Target, the TipAS antibiotic-recognition domain-containing protein from Actinomycetes: MLAQECDEASALTTHLSLLRQEQDRLARQIAAVEHTINTLREGEELMAETMFDGFDHTQYKDEVEQRWGKDAYARSDAWYRGMSDEERRAWQARVEQLAQDWTAAAEAAEITPDSPAAQDLAHRHIDWLRGIPGTPAAEPDGDLVAYVRALAEGYVADERFAANYGGVEGASFVRDALLAYLERTH

Starting binder, a 124-residue nanobody: DVQLVESGGGLVQPGGSLRLSCAASGFYSNNYILGWFRQAPGKEREFIGAIVLRGGSPYYAVSEKGRFTISRDNSKNTLYLQMNSLRPEDTAVYYCAAKRILFSFEYPGAVDYWGQGTLVTVSS

Modelled complex:
């Protein structure tokens, strides 16, 4: 009786997961179509890379512009697209190593967000952000504290971002370490 | 370090079929998009279709009319492009591409990694 109800709940949970996967796929297709329509309406050339992402980069672009201004998105995009393949690979390798180091620290029982090891990671993380032209972290008059705080909360709030840090628990560790760093240094 | 290696290109007659492979390695998570592009001589690079490594069905460019099918072999981290009913206008260099999902707050979404490309020639 209880085992049968657990089996039914497990089957429904699996079905729900499959439905959510299909929902994500359809959402990506819709976003690609909407972007294509917008590009055609504005007389711009179709950008193959935007269609590739399948995410609604129009929503991401709008969110970045709303939070940090139109120039921030444009400058960061132009800078990244202007990198050589070698430069882009080196930059991506730094980002991937940082994410791995965060995940390892979050999983270590003896490391807390305010510990020296986690604070060194927070320093590296903010240094990485300062290397991205156009962001508040990179601009002389930018509000670095507000920017990093917003990113840290975003890492936890959105499971897609959280996946970069081992899920919500890892992202929560990253957020807590970044916030502790900001309190200590500002 | 992410590596993308395309293979399977070659010469094929109109109406023929070809399957391209992209051997992908160096992913630290399943939080990537992996896909296919092509570039015909003198033309801009064109999106064909992609798949999210976390899971889900492939998705395709709006212009794609169903002659191409994307699939992957989860056990080998290999992405495939099955091309049927090939025509001379399908002649291009075909590229595998990858992008990390959800770094867009820190920088805009561009392709992060390109393969070297594999040439497909469709002619009689």
């Amino acid at each position: 009786m209880l085992a049968q109800e657990c089996d039914e709940a497990s089957a429904l949970t699996t079905h729900l997961s499959l439905l959510r996967q299909e929902q994500d796929r359809l959402a990506r297709q819709i976003a690609a179509v909407e972007h294509t329509i917008n590009t055609l309406r504005e007389g711009e050339e179709l950008m193959a890379e935007t269609m590739f992402d399948g995410f609604d980069h129009t929503q991401y672009k709008d969110e970045v512009e709303q939070r940090w201004g139109k120039d921030a998105y444009a400058r960061s995009d132009a800078w990244y697209r202007g990198m050589s393949d070698e430069e882009r690979r080196a930059w991506q390798a730094r980002v991937e190593q940082l994410a791995q180091d965060w995940t390892a620290a979050a999983e270590a029982a003896e490391i807390t967000p305010d510990s020296p090891a986690a604070q060194d990671l927070a320093h590296r993380h903010i240094d990485w952000l300062r290397g991205i032209p156009g962001t508040p972290a990179a601009e002389p008059d930018g509000d670095l504290v507000a920017y990093v705080r917003a990113l840290a909360e975003g890492y936890v709030a959105d499971e897609r971002f959280a996946a970069n840090y081992g899920g919500v628990e890892g992202a929560s560790f990253v957020r807590d370490a970044l916030l502790a760093y900001l309190e200590r240094t500002h | 370090d992410v590596q993308l290696v395309e293979s399977g290109g070659g010469l094929v007659q109109p109406g023929g079929s070809l399957r391209l492979s992209c051997a992908a390695s160096g992913f630290y998570s399943n939080n990537y998009i992996l896909g296919w592009f092509r570039q015909a001589p003198g033309k801009e690079r064109e999106f064909i279709g992609a798949i999210v490594l976390r899971g889900g069905s492939p998705y395709y460019a709006v212009s794609e009319k169903g002659r191409f099918t994307i699939s992957r072999d989860n056990s080998k981290n290999t992405l495939y492009l099955q091309m049927n009913s090939l025509r001379p206008e399908d002649t291009a260099v075909y590229y595998c591409a990858a992008k990390r999902i959800l770094f867009s707050f820190e920088y805009p979404g561009a392709v992060d990694y390109w393969g070297q490309g594999t040439l497909v020639t469709v002619s009689s």

The site was mostly helical. The binder's CDR3 lay among the target's aromatic residues, including Tyr60, Tyr80, Trp91, Trp128 and Phe161, while binder framework and loop residues gathered around target Phe52. Target Arg89, Gln92, Glu96 and Asn164 offered polar partners. Numbering runs sequentially along each chain, with no antibody scheme applied.

None of these binders was made or assayed, so all structures and binding effects are predictions. Each mutant carried one swap and was compared with the incumbent, the best design up to that point.

Ile33→Ala, in CDR1, was predicted to be very harmful. Isoleucine had rested against target Phe52 and Asp53, and with alanine the binder could not be placed reliably. A methyl group was probably too small to fill that part of the hydrophobic enclosure around Phe52.

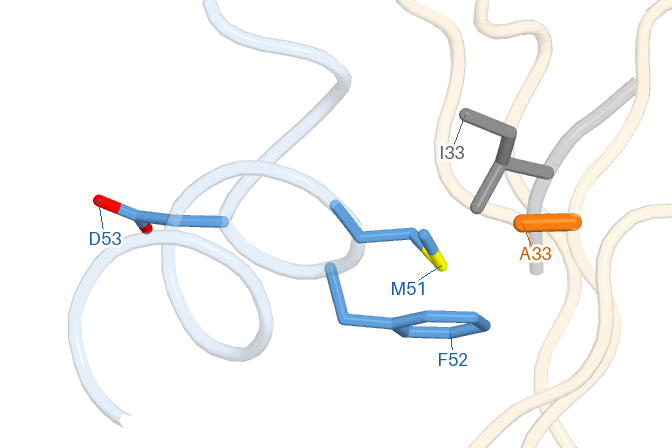
Ile33→Ala near target Met51, Phe52 and Asp53, with the old side chain gray, the new one orange and the target's residues blue. Each close-up shows one of several predicted models, with close polar atoms joined by dashes; some don't hold up in repeat predictions, and the text doesn't count them.

Asp112→Gln, in CDR3, was predicted to destabilize the complex severely. The aspartate had hydrogen-bonded to target Tyr80 and Gln92, whereas the mutant gave no dependable structure. Glutamine is longer and neutral, so it may have matched neither the reach nor the accepting strength of the carboxylate.

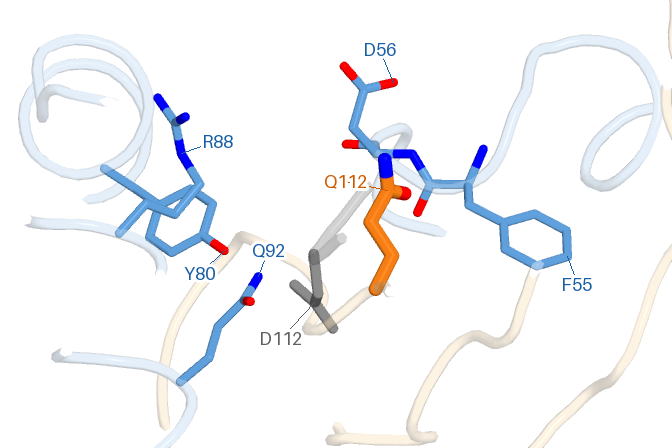
Asp112→Gln with target Tyr80, Arg88 and Gln92.

For Tyr28→Asn, in CDR1, the prediction was a large loss of complex stability. The tyrosine had lain along target Glu96 and Gln100, and without it the binding mode became uncertain. A small amide presumably could not replace the broad surface that a ring offers to those long side chains.

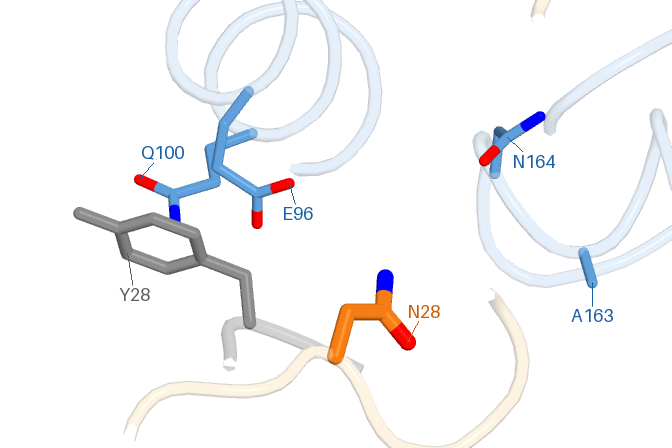
Tyr28→Asn beside target Glu96 and Gln100.

The CDR3 swap Tyr113→Gly was predicted to do great harm. It removed a side chain that had leaned on target Gln92, and no trustworthy complex emerged. Both the lost packing and glycine's extra backbone freedom at the base of the loop could have contributed.

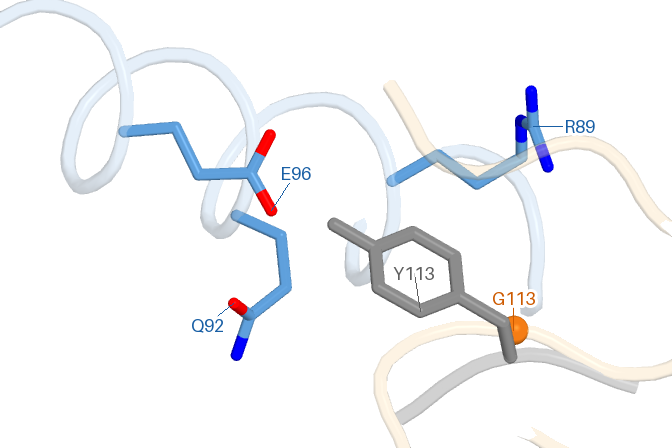
Tyr113→Gly, laid onto the earlier design's pose, with target Arg89, Gln92 and Glu96.

Tyr107→Phe, in CDR3, was predicted to stabilize the complex, and this mutant became the incumbent. The ring stayed against target Tyr80 and Trp91 but gave up its hydrogen bond to Gln92, while binder Ser104 lost contact with target Tyr60. These losses do not explain the gain. Possibly the hydroxyl had cost more to strip of water among aromatic neighbours than its hydrogen bond repaid.

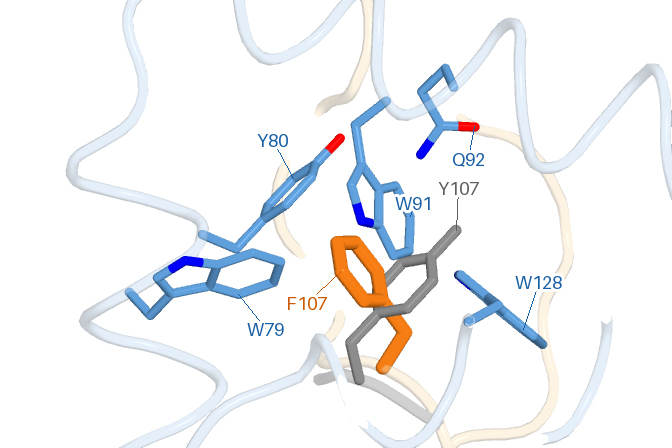
Tyr107→Phe among target Trp79, Tyr80, Trp91 and Gln92.

Tyr28→Phe was predicted to be harmless but no improvement, so the incumbent kept its tyrosine. Phenylalanine covered target Glu96 and Gln100 just as tyrosine had. Together with the asparagine result, this suggested that the ring mattered here and the hydroxyl was dispensable.

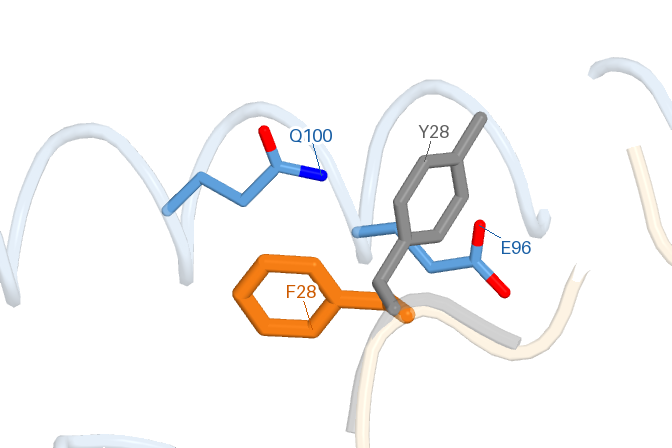
Tyr28→Phe alongside target Glu96 and Gln100.

With Ala110→Glu, in CDR3, the complex was predicted to be much less stable. Alanine had sat against target Tyr80 and Arg81, but the mutant's position could not be resolved with confidence. Although the arginine might seem a natural partner, glutamate may have been too bulky, or been repelled by nearby target Asp77.

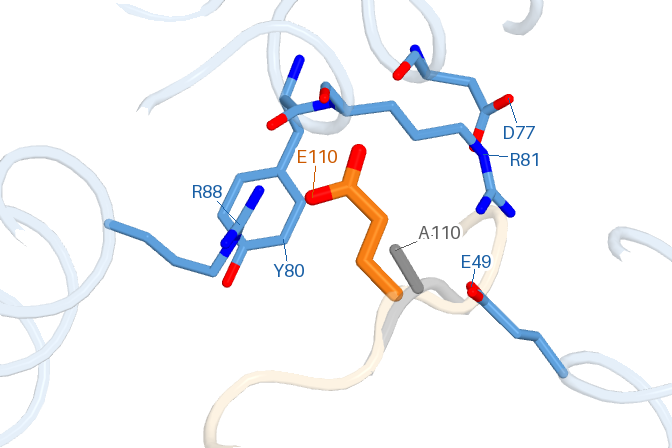
Ala110→Glu, laid onto the earlier design's pose, with target Asp77, Tyr80 and Arg81.

Ser104→Pro, in CDR3, was predicted to be helpful and joined Phe107 in the incumbent. Serine had only grazed target His57, whereas proline nestled against Phe55, Tyr60 and Phe161. Its nonpolar ring probably suited this aromatic recess and may also have stiffened the loop. Elsewhere, binder Tyr59 gained a hydrogen bond to the backbone of target Gly54, while binder Tyr28 and Pro108 parted from target Gln100 and Asp77, respectively.

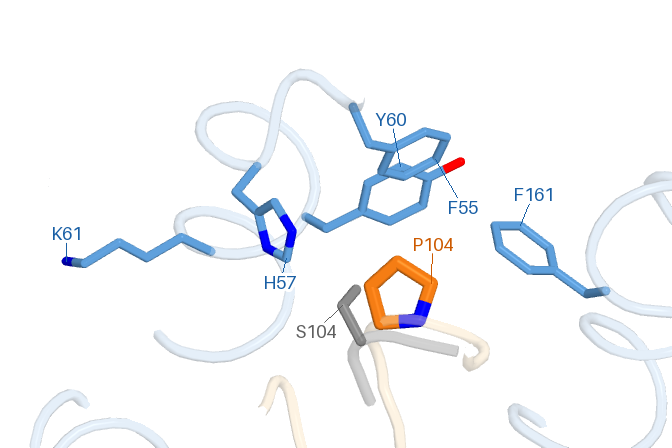
Ser104→Pro with target Phe55, His57, Tyr60 and Phe161.

Val111→Trp, in CDR3, was predicted to be strongly destabilizing. Valine had fitted against target Glu49 and Phe52, and tryptophan left no convincing bound arrangement. With other binder side chains already surrounding Phe52, there was probably no room for an indole.

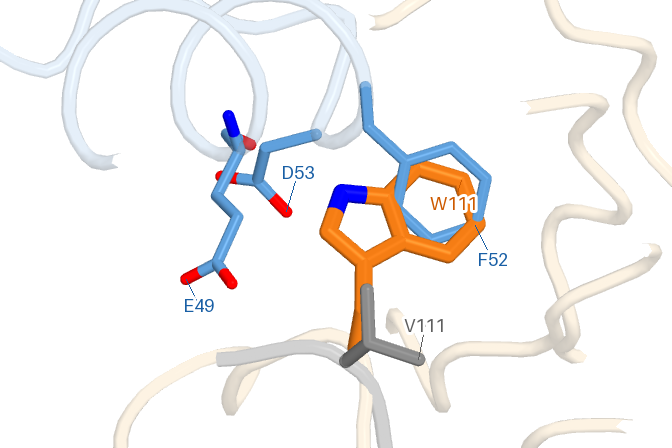
Val111→Trp, laid onto the earlier design's pose, with target Glu49, Phe52 and Asp53.

Reversing a CDR3 charge with Arg100→Glu was predicted to be highly harmful. Arginine had formed a salt bridge with target Glu96 and hydrogen-bonded to the side chain and backbone of Gln92. The mutant's contacts could not be established, but an acid facing Glu96 would be expected to turn attraction into repulsion.

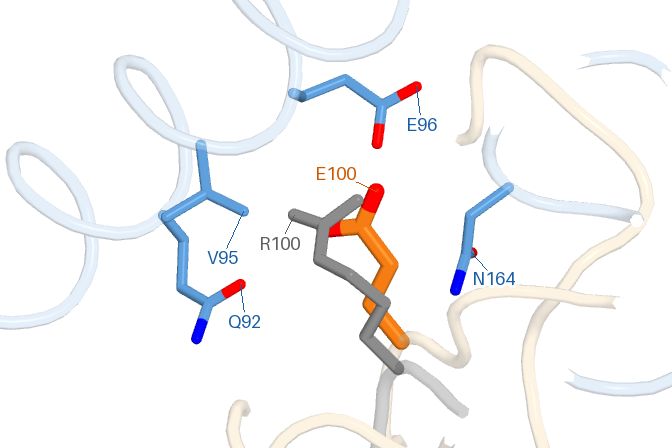
Arg100→Glu, laid onto the earlier design's pose, with target Gln92, Val95 and Glu96.

Gly35→Lys, in CDR1, was predicted to destabilize the complex greatly. Glycine had made only glancing contact with target Phe52, and the lysine mutant could not be modelled in a reliable position. The absence of a side chain may have been what left space for the target's ring.

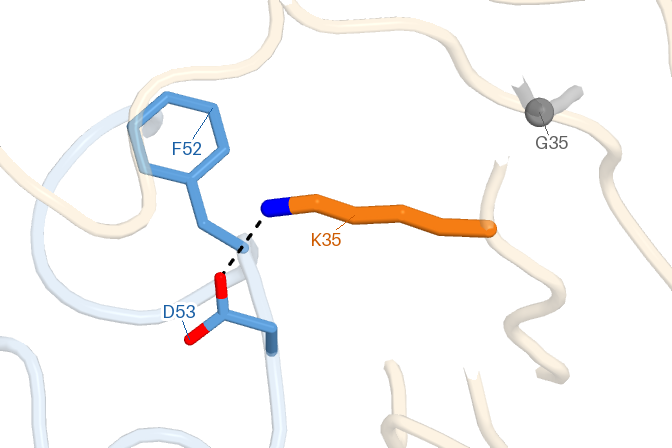
Gly35→Lys next to target Phe52 and Asp53.

The CDR1 swap Ser29→Arg was predicted to be very harmful. Serine had no consistent partner, while arginine reached target Thr103 and formed a salt bridge with Glu107. Binder Tyr28, Asn31 and Arg100 also gained contacts. However, target Arg89 lost its salt bridge to binder Asp1 and its hydrogen bond to the Val2 backbone, and binder Tyr28 left target Glu96. The new interactions apparently did not make up for those displaced.

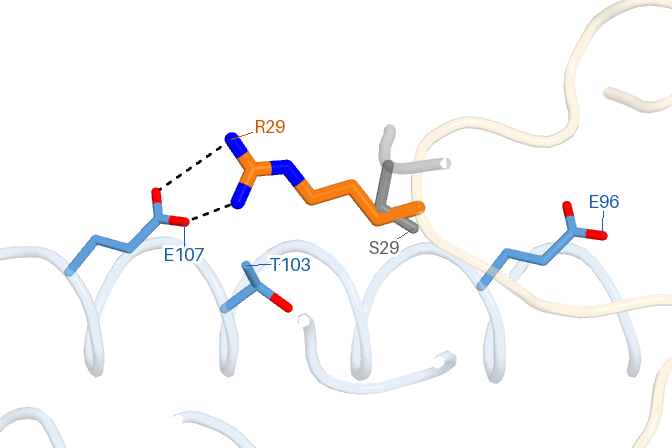
Ser29→Arg with target Glu96, Thr103 and Glu107.

Asn31→Ser, also in CDR1, was predicted to leave the complex far less stable. Serine kept the hydrogen bond to the backbone of target Arg160 and the contact with Ala163, but touched Asn164 without hydrogen-bonding to it, perhaps for lack of reach. Binder Asp1 and Val2 again released target Arg89, and binder Phe105 traded target Glu63 for Tyr147, so the damage may not have been purely local.

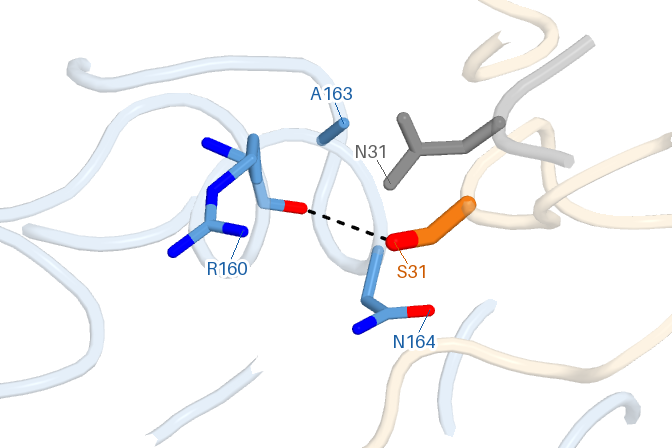
Asn31→Ser beside target Arg160, Ala163 and Asn164.

Leu102→Phe, in CDR3, was predicted to stabilize the complex and was carried forward with Pro104 and Phe107. Leucine had merely brushed target Phe161 and Asn164. Phenylalanine instead settled against Trp91, Gln92, Val95 and Trp128, probably filling a largely hydrophobic hollow. Among the accompanying adjustments, the backbone of binder Pro104 gained a hydrogen bond to target Tyr73 and binder Arg100 met target Val95, while binder Ile101 and Ala110 left target Arg160 and Arg81, respectively.

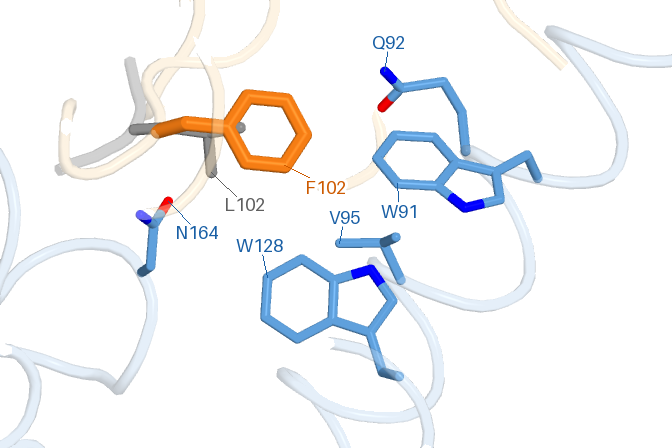
Leu102→Phe among target Trp91, Gln92, Val95 and Trp128.

Tyr28→Thr was predicted to be harmful. In the incumbent, tyrosine lay against target Ala93 and Glu96. Threonine touched Glu96 and Gln100 and hydrogen-bonded to Glu96, which seemingly could not compensate for the missing ring. Farther away, binder Ala110 regained target Arg81, but binder Pro104 lost its bond to target Tyr73 and binder Phe105 came away from target Tyr60.

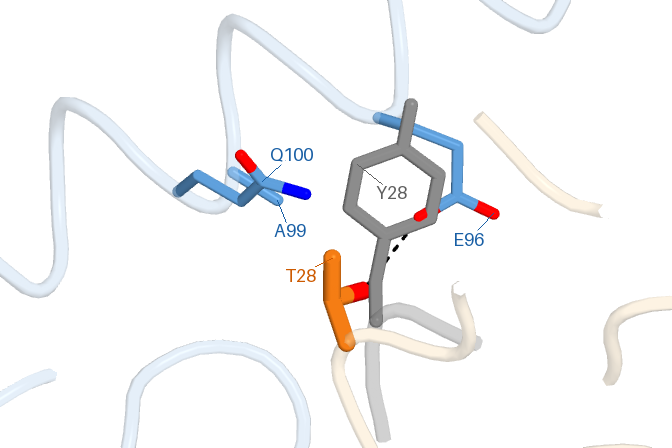
Tyr28→Thr, with the old binder laid onto the new pose, near target Glu96, Ala99 and Gln100.

For Pro108→His, in CDR3, severe destabilization was predicted. Proline had sat against target Tyr73, Ser76 and Asp77, whereas histidine met Asp77 and Tyr80, and the binder shifted on the target. Among other changes, binder Asn31 and Arg54 left target Ala163, and binder Phe102 picked up target Arg160. Proline's compact shape and constrained backbone had probably helped hold the loop in register.

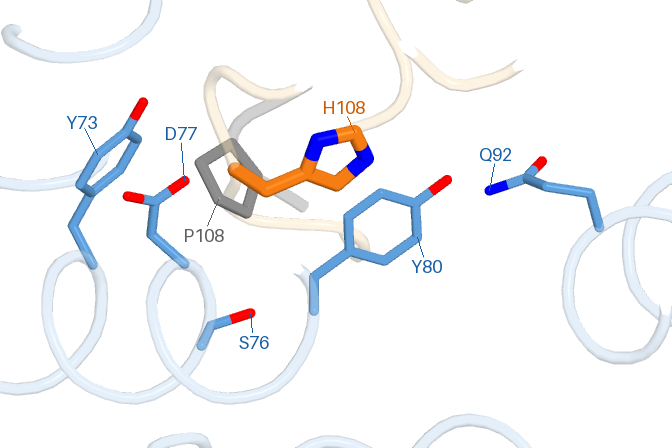
Pro108→His with target Tyr73, Ser76, Asp77 and Tyr80.

The best design overall combined Leu102→Phe, Ser104→Pro and Tyr107→Phe. It was predicted to form a much more stable complex than the starting binder, although confidence in its modelled interface was only moderate.

Its sequence: DVQLVESGGGLVQPGGSLRLSCAASGFYSNNYILGWFRQAPGKEREFIGAIVLRGGSPYYAVSEKGRFTISRDNSKNTLYLQMNSLRPEDTAVYYCAAKRIFFPFEFPGAVDYWGQGTLVTVSS

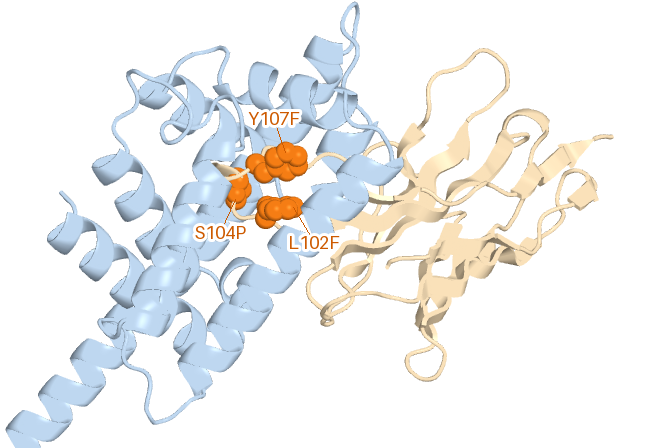
The whole final complex, with the target pale blue, the binder pale orange and the side chains that differ from the start as orange spheres.

Taken together, the predictions favored a CDR3 that presented nonpolar rings to the target's aromatic surfaces: phenylalanine at binder positions 102 and 107, and proline at 104 and 108. They also favored an aromatic ring at binder position 28, with or without a hydroxyl. Around target Phe52, close fit appeared to matter, with the binder's Ile33 preferred to a smaller residue and its Gly35 and Val111 to larger ones.

The polar pairings worth keeping, according to the models, were binder Arg100 with target Glu96, binder Asp112 with target Tyr80 and Gln92, and binder Asn31 with target Asn164. The hold of the binder's N-terminus on target Arg89 may belong with them, though no swap isolated it. The predictions disfavored glutamate at binder positions 100 and 110, arginine at 29, small polar residues at 28 and glycine at 113. A new salt bridge or hydrogen bond was not enough when established contacts were lost along with it.